# Nanobody side chains against translation initiation factor IF-1

The surface this nanobody covers on translation initiation factor IF-1 is made mostly of strands and loops, where hydrophobic side chains lie among polar and charged ones. All structures and outcomes here come from computational prediction, not from measurement.

Target sequence: MPEQREKKKKDESDSVRAEGVVEEALPNTTFRVKLDTGHDILAYISGKMRIHYIRILPGDRVVLEISPYDTSRGRIVYRR

Starting nanobody: EVQLVESGGGLVQPGRSLTLSCAASGFTFRNYAMGWYRQAPGKQRELVALIGGELIYYADSVKGRFTISRDNAKNSIYLQMNSLRPEDTALYYCAKLPNLSPSNAGNPETYWGQGTQVTVSS

Folding the sequences together gives this model.
């Protein structure tokens, strides 16, 4: 019965951090971010940042977590 | 303790291929970006390739010739180097990076292996 907890925890632990600059705010609380590597990533704000009322604006430098399972999207976890 | 052990370097003729390997330990491998850097005598250490999860970045000078890959089960990254040129001659370093960024060479959170020598010469 305990095997299903492993999947949820595994997805979170497989993230790699990246940094980039927000280029555009998009509909539905999403953002286009240019990573320092030149990749364009569609990003969304983390629940923790939403709870702390952190606003993300074009030009902001952000830290993202990127899942190995969906590299076109990232989760913003920190604004510099 | 973070350890990075490179292997696979050697002396090869131009146009030939080599595969470098890096075995990592002392950290949760799958959570960190990794990279290959190189340093020729008298030059600064320069980025060759980065790998996050599946996001990959190559320096322009190696794009199309070199391929980085990772195997999280073996805590290892690899660099397949094809069509080697004399200007690829350098000491090649494996790096554990704090994030997926090309600007980590001077970052104090970057960890380096001891390097493996690649020499491309007639």
């Amino acid at each position: 019965m305990p095997e299903q907890r492993e999947k949820k925890k595994k997805d979170e632990s497989d993230s790699v951090r990246a940094e980039g600059v927000v280029e555009e705010a998009l509909p539905n609380t999403t953002f286009r971010v240019k990573l320092d590597t030149g990749h364009d990533i569609l990003a969304y704000i983390s629940g923790k940042m939403r709870i702390h009322y952190i606003r993300i604006l074009p030009g902001d430098r952000v830290v993202l977590e990127i899942s190995p399972y969906d590299t076109s999207r990232g989760r913003i976890v920190y604004r510099r | 303790e973070v350890q990075l052990v490179e292997s696979g370097g050697g002396l090869v003729q131009p146009g030939r291929s080599l595969t470098l390997s890096c075995a990592a330990s002392g950290f949760t491998f799958r959570n960190y970006a990794m990279g290959w850097y190189r340093q020729a005598p008298g030059k600064q250490r320069e980025l060759v390739a980065l790998i996050g999860g599946e996001l990959i970045y190559y320096a322009d000078s190696v794009k199309g010739r070199f391929t980085i890959s990772r195997d999280n089960a073996k805590n290892s990254i690899y660099l397949q180097m094809n069509s080697l040129r004399p200007e690829d001659t350098a000491l090649y370093y494996c790096a554990k990076l704090p994030n997926l960024s090309p600007s980590n060479a001077g970052n104090p959170e970057t960890y380096w292996g001891q390097g493996t020598q690649v020499t491309v010469s007639s």

Numbering runs sequentially along each chain, not by an antibody scheme, and CDR1, CDR2 and CDR3 are the binder's antigen-binding loops. Each step makes a mutation in the running best and compares the variant with it.

## 1. P102G

Binder P102, in CDR3, rests against target loop residues D36 and T37. Is predicted binding weaker or stronger with P102G?

Much weaker, so proline stays. The variant cannot be placed reliably on the target. Glycine removes both the ring's contact surface and its restraint on the backbone, and either loss could matter.

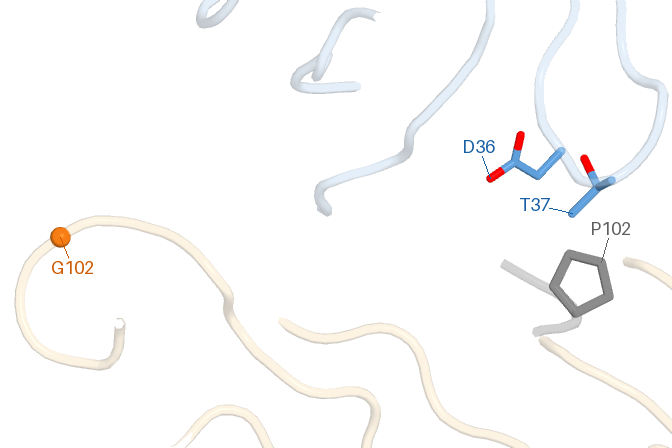
P102G overlaid on the earlier pose, with the old residue gray, the new one orange and target D36 and T37 blue. Dashes in these pictures mark polar contacts in a single prediction; the discussion ignores those that don't recur across predictions.

## 2. G52I

Binder G52, in CDR2, just grazes target V16. In which direction, if any, does G52I move modelled binding?

Sharply downward, and glycine is kept. No dependable binding arrangement emerges. Isoleucine could suit a valine neighbour chemically, but there is probably too little room for it.

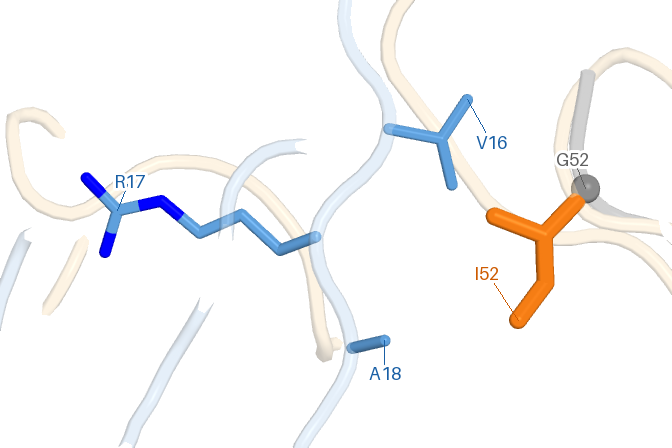
G52I overlaid on the earlier pose, beside target V16, R17 and A18.

## 3. A33V

Binder A33, in CDR1, also brushes target V16. Is the A33V variant expected to hold on more tightly?

Seemingly not; its predicted grip loosens greatly, and alanine remains. The variant's placement is uncertain, but valine's two extra methyl groups may crowd the target or the neighbouring binder loops.

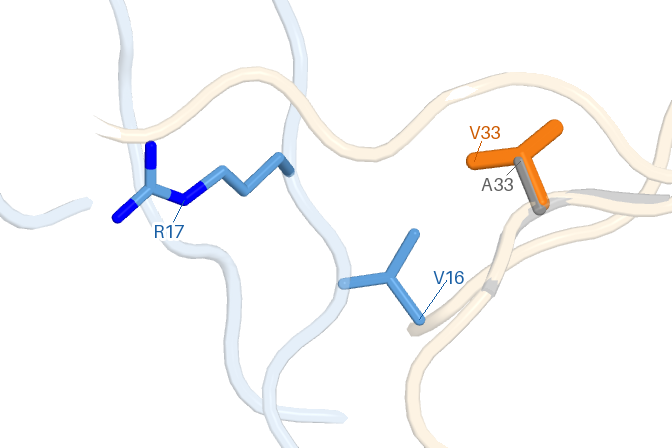
A33V superimposed on the earlier pose, near target V16 and R17.

## 4. P102V

P102V replaces the binder proline lying against target D36 and T37 with a hydrophobic residue of similar size. Is computed binding weaker or stronger?

Far weaker, so proline is retained. No trustworthy complex is predicted. Since neither valine nor glycine can stand in, the ring's shape and its hold on the loop probably count for more than hydrophobic bulk.

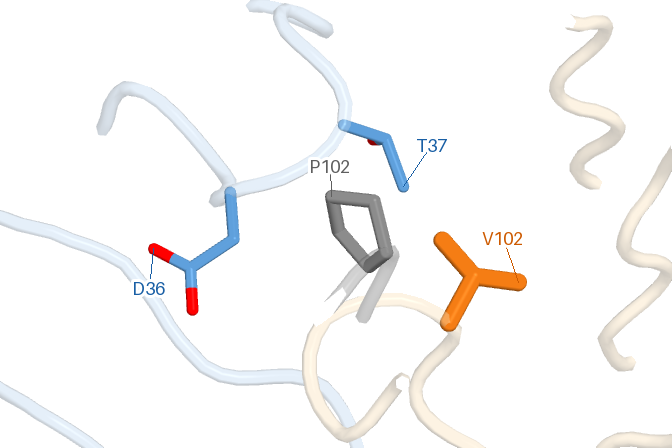
P102V overlaid on the earlier pose, beside target D36 and T37.

## 5. L50M

Binder L50, in CDR2, makes only glancing contact with target T37. Which way, if at all, does L50M shift predicted binding?

Steeply downward, and leucine stays. The new contacts cannot be read with confidence, and so faint an original contact hardly explains the loss. Branched leucine may support the binder's own loops better than flexible methionine.

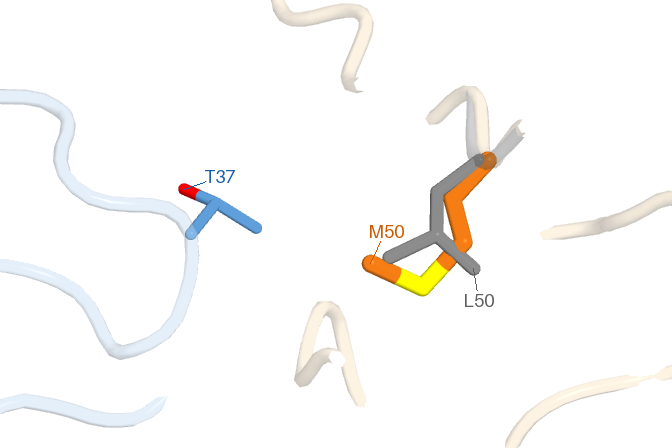
L50M set on the earlier pose, next to target T37.

## 6. A33M

A33M puts a long, flexible side chain where the binder's alanine skims target V16. Does the modelled variant grip more tightly?

Apparently not; its predicted hold is far looser, and alanine is kept. It finds no convincing position on the target. Unbranched methionine fails as valine does, which points to size more than branching.

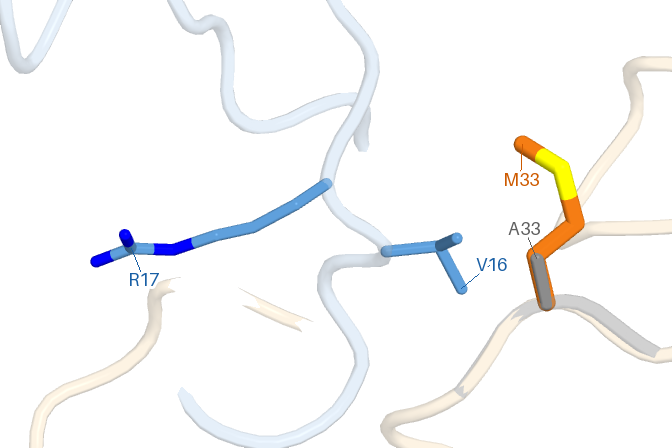
A33M overlaid on the earlier pose, near target V16 and R17.

## 7. L50Y

L50Y brings an aromatic ring to the binder position that lightly touches target T37. Is binding expected to be weaker or stronger?

Much weaker, leaving the running best unchanged. The complex is too uncertain to interpret. With both a flexible chain and a rigid ring disfavored, leucine's particular shape seems important.

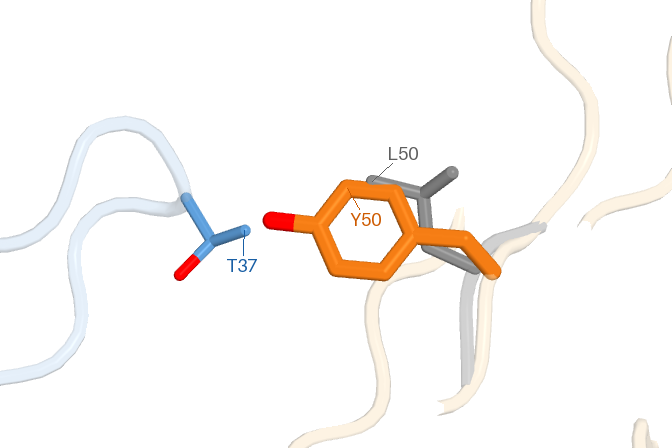
L50Y superimposed on the earlier pose, beside target T37.

## 8. L100I

Binder L100, in CDR3, forms a backbone-to-backbone hydrogen bond with target strand residue R17 and nestles against target A18 and T37. In which direction, if any, does L100I take computed binding?

Far downward, so leucine remains. No reliable placement results. Isoleucine has the same atoms but branches nearer the backbone, which may disturb both the side-chain fit and the hydrogen bond.

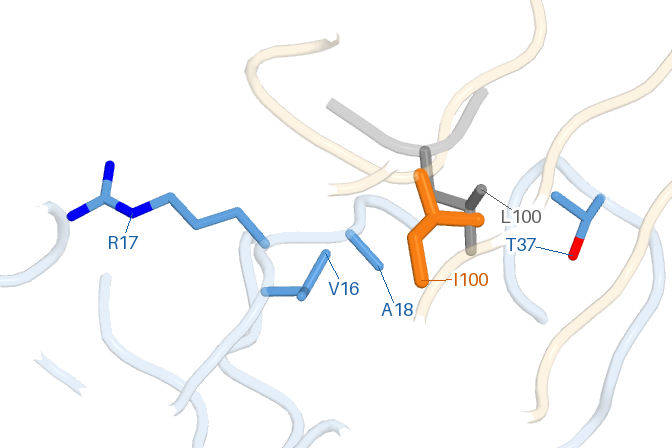
L100I with target V16, R17, A18 and T37.

## 9. A33N

A33N offers a polar amide in place of the binder methyl group that grazes target V16. Is a tighter hold predicted?

Seemingly not; the modelled grip slackens severely, and alanine stays. Again the binding geometry is unresolved. Valine, methionine and asparagine differ in chemistry but are all larger than alanine, suggesting that space is the limit.

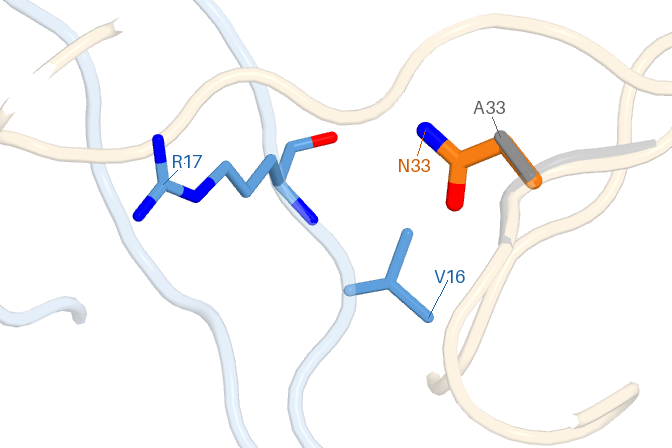
A33N set on the earlier pose, near target V16 and R17.

## 10. L55S

Binder L55, in CDR2, sits against target H39, I66 and T71. Weaker or stronger in the prediction: the binder with L55S?

Far weaker, so the starting design is still the running best. The variant has no well-defined docked position. Small, polar serine probably cannot cover the partly hydrophobic patch that leucine occupies.

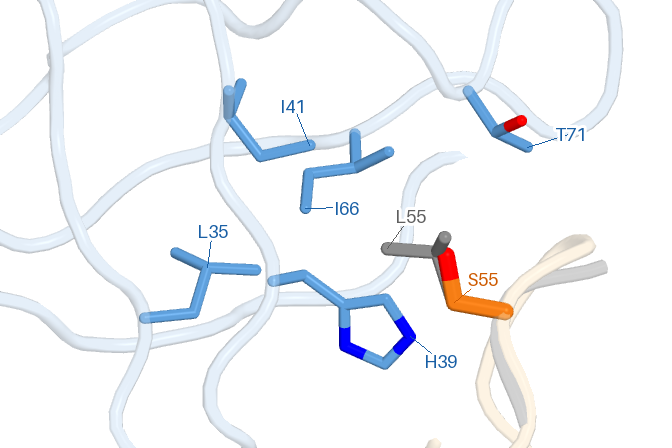
L55S overlaid on the earlier pose, among target L35, H39, I41, I66 and T71.

## 11. G53N

Binder G53, in CDR2, scarcely reaches target loop residues V16 and P68. Which way, if at all, does G53N move predicted binding?

Upward, and this variant becomes the running best. N53 packs against both V16 and P68, while binder N31 gains a hydrogen bond to the backbone of target S15. Asparagine appears to fill space that glycine leaves empty, perhaps settling CDR1 as well.

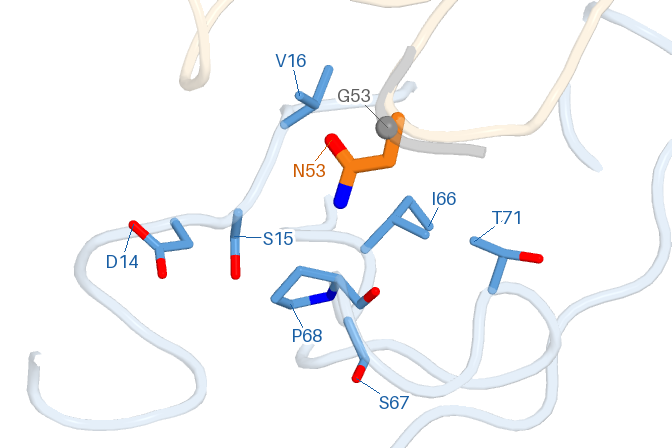
G53N with nearby target residues, including S15, V16, I66 and P68.

## 12. E54G

In the running best, binder E54 of CDR2 has only marginal contact with target T71. Is the E54G variant expected to hold on more tightly?

Seemingly yes, and the mutation is carried forward with G53N. Glycine touches T71 just as faintly, so the contacts do not explain the gain. It may ease a turn in the loop or remove an unhelpful charge.

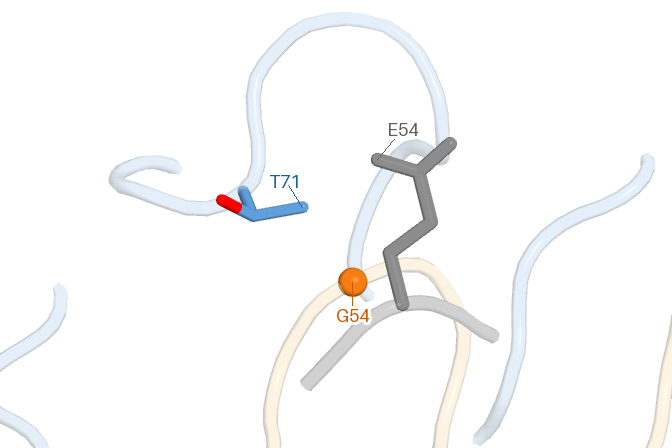
E54G beside target T71.

## 13. N99T

Binder N99, in CDR3, now lies against target R17 and A18 and hydrogen-bonds to target E19. Is modelled binding weaker or stronger with N99T?

Stronger, so N99T joins the running best. Threonine keeps those interactions and adds packing against E19, while binder S101 gains packing against target D36. Its hydroxyl and methyl groups probably let it keep the polar bond while fitting the strand more closely.

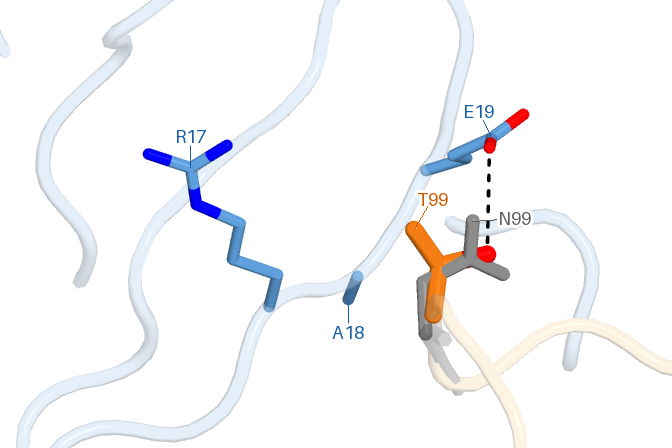
N99T alongside target R17, A18 and E19.

## 14. G52A

G52A adds a single methyl group where the binder's glycine brushes target V16. In which direction, if any, does computed binding change?

Strongly downward, and glycine is retained. A52 does pack against V16, but binder N31 and T99 lose their hydrogen bonds to target S15 and E19 respectively, and binder S101 loses its packing on target D36. Taken with G52I, this suggests that even a small side chain here pushes the binder out of alignment.

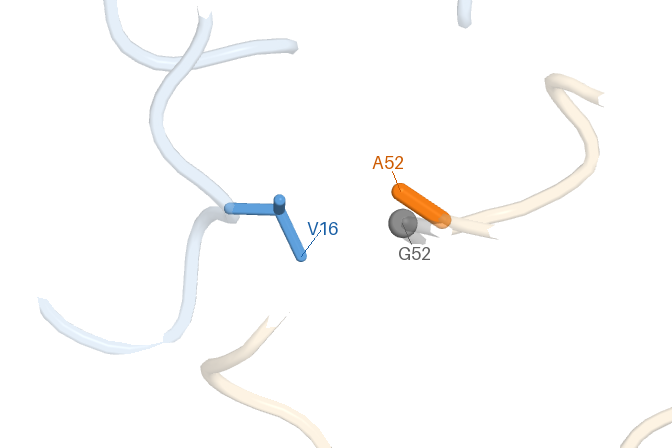
G52A next to target V16.

## 15. N53I

In the running best, binder N53 leans on target V16 and hydrogen-bonds to the backbone of target I66. Does N53I give a tighter predicted grip?

Seemingly not; the predicted grip is much looser, and asparagine stays. Isoleucine contacts target S15, V16 and P68, but its side chain cannot form a hydrogen bond. The added hydrophobic contact apparently fails to make up for that loss.

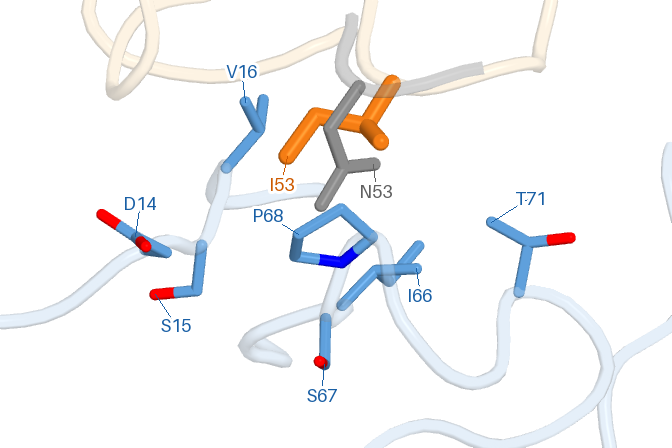
N53I amid target residues including S15, V16, I66 and P68.

## 16. L100R

L100R places a long, charged side chain at the binder position that pairs with the backbone of target R17 and packs against target A18 and T37. Is predicted binding weaker or stronger?

Far weaker, so leucine is kept. No credible arrangement of the complex emerges. Together with L100I, this suggests a snug site that suits leucine's shape, with arginine's charge a possible further cost.

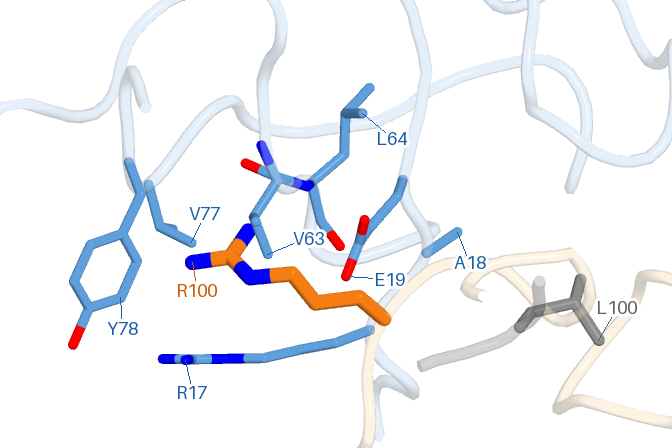
L100R overlaid on the earlier pose, with target residues including R17, A18 and E19.

## What the predictions favor

The best design overall is G53N+E54G+N99T. It is predicted to bind far better than the start, and its interface is modelled with confidence.

Final sequence: EVQLVESGGGLVQPGRSLTLSCAASGFTFRNYAMGWYRQAPGKQRELVALIGNGLIYYADSVKGRFTISRDNAKNSIYLQMNSLRPEDTALYYCAKLPTLSPSNAGNPETYWGQGTQVTVSS

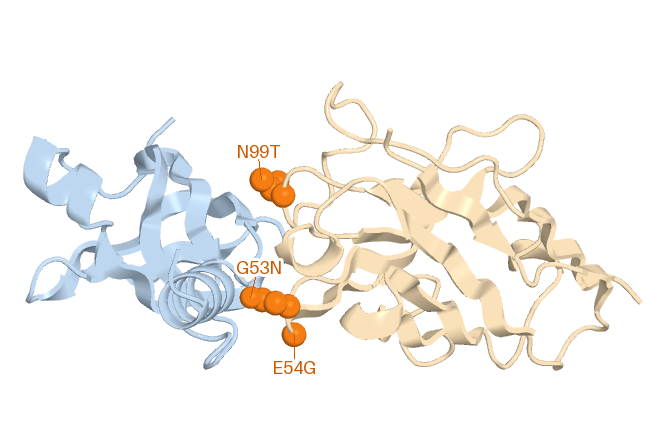
The whole final complex, with the target pale blue, the binder pale orange and G53N+E54G+N99T marked by orange spheres.

The predictions favor a binder that follows the target from S13 to E19, often bonding to its backbone. In CDR1, R30 forms a salt bridge with target D14, and N31 hydrogen-bonds to the backbone of target S13 and S15, though neither position is varied here. CDR3 does best with threonine at 99 to engage target E19, leucine at 100 against target A18 and T37, and proline at 102, which joins binder S101 on target D36.

In CDR2, the favored residues are asparagine at 53, for both packing and a hydrogen bond, glycine at 54, and leucine at 55 to cover target H39, I66 and T71. Binder I56 and Y57, also unvaried, add a backbone hydrogen bond to target H39 and packing on target T37, respectively.

The predictions argue against enlarging binder A33 or G52, reshaping L50 or L100, shrinking L55, and giving up the amide of N53 or the ring of P102. Light contact with the target does not mean a position has room to spare, and extra packing at one spot can cost hydrogen bonds across the interface.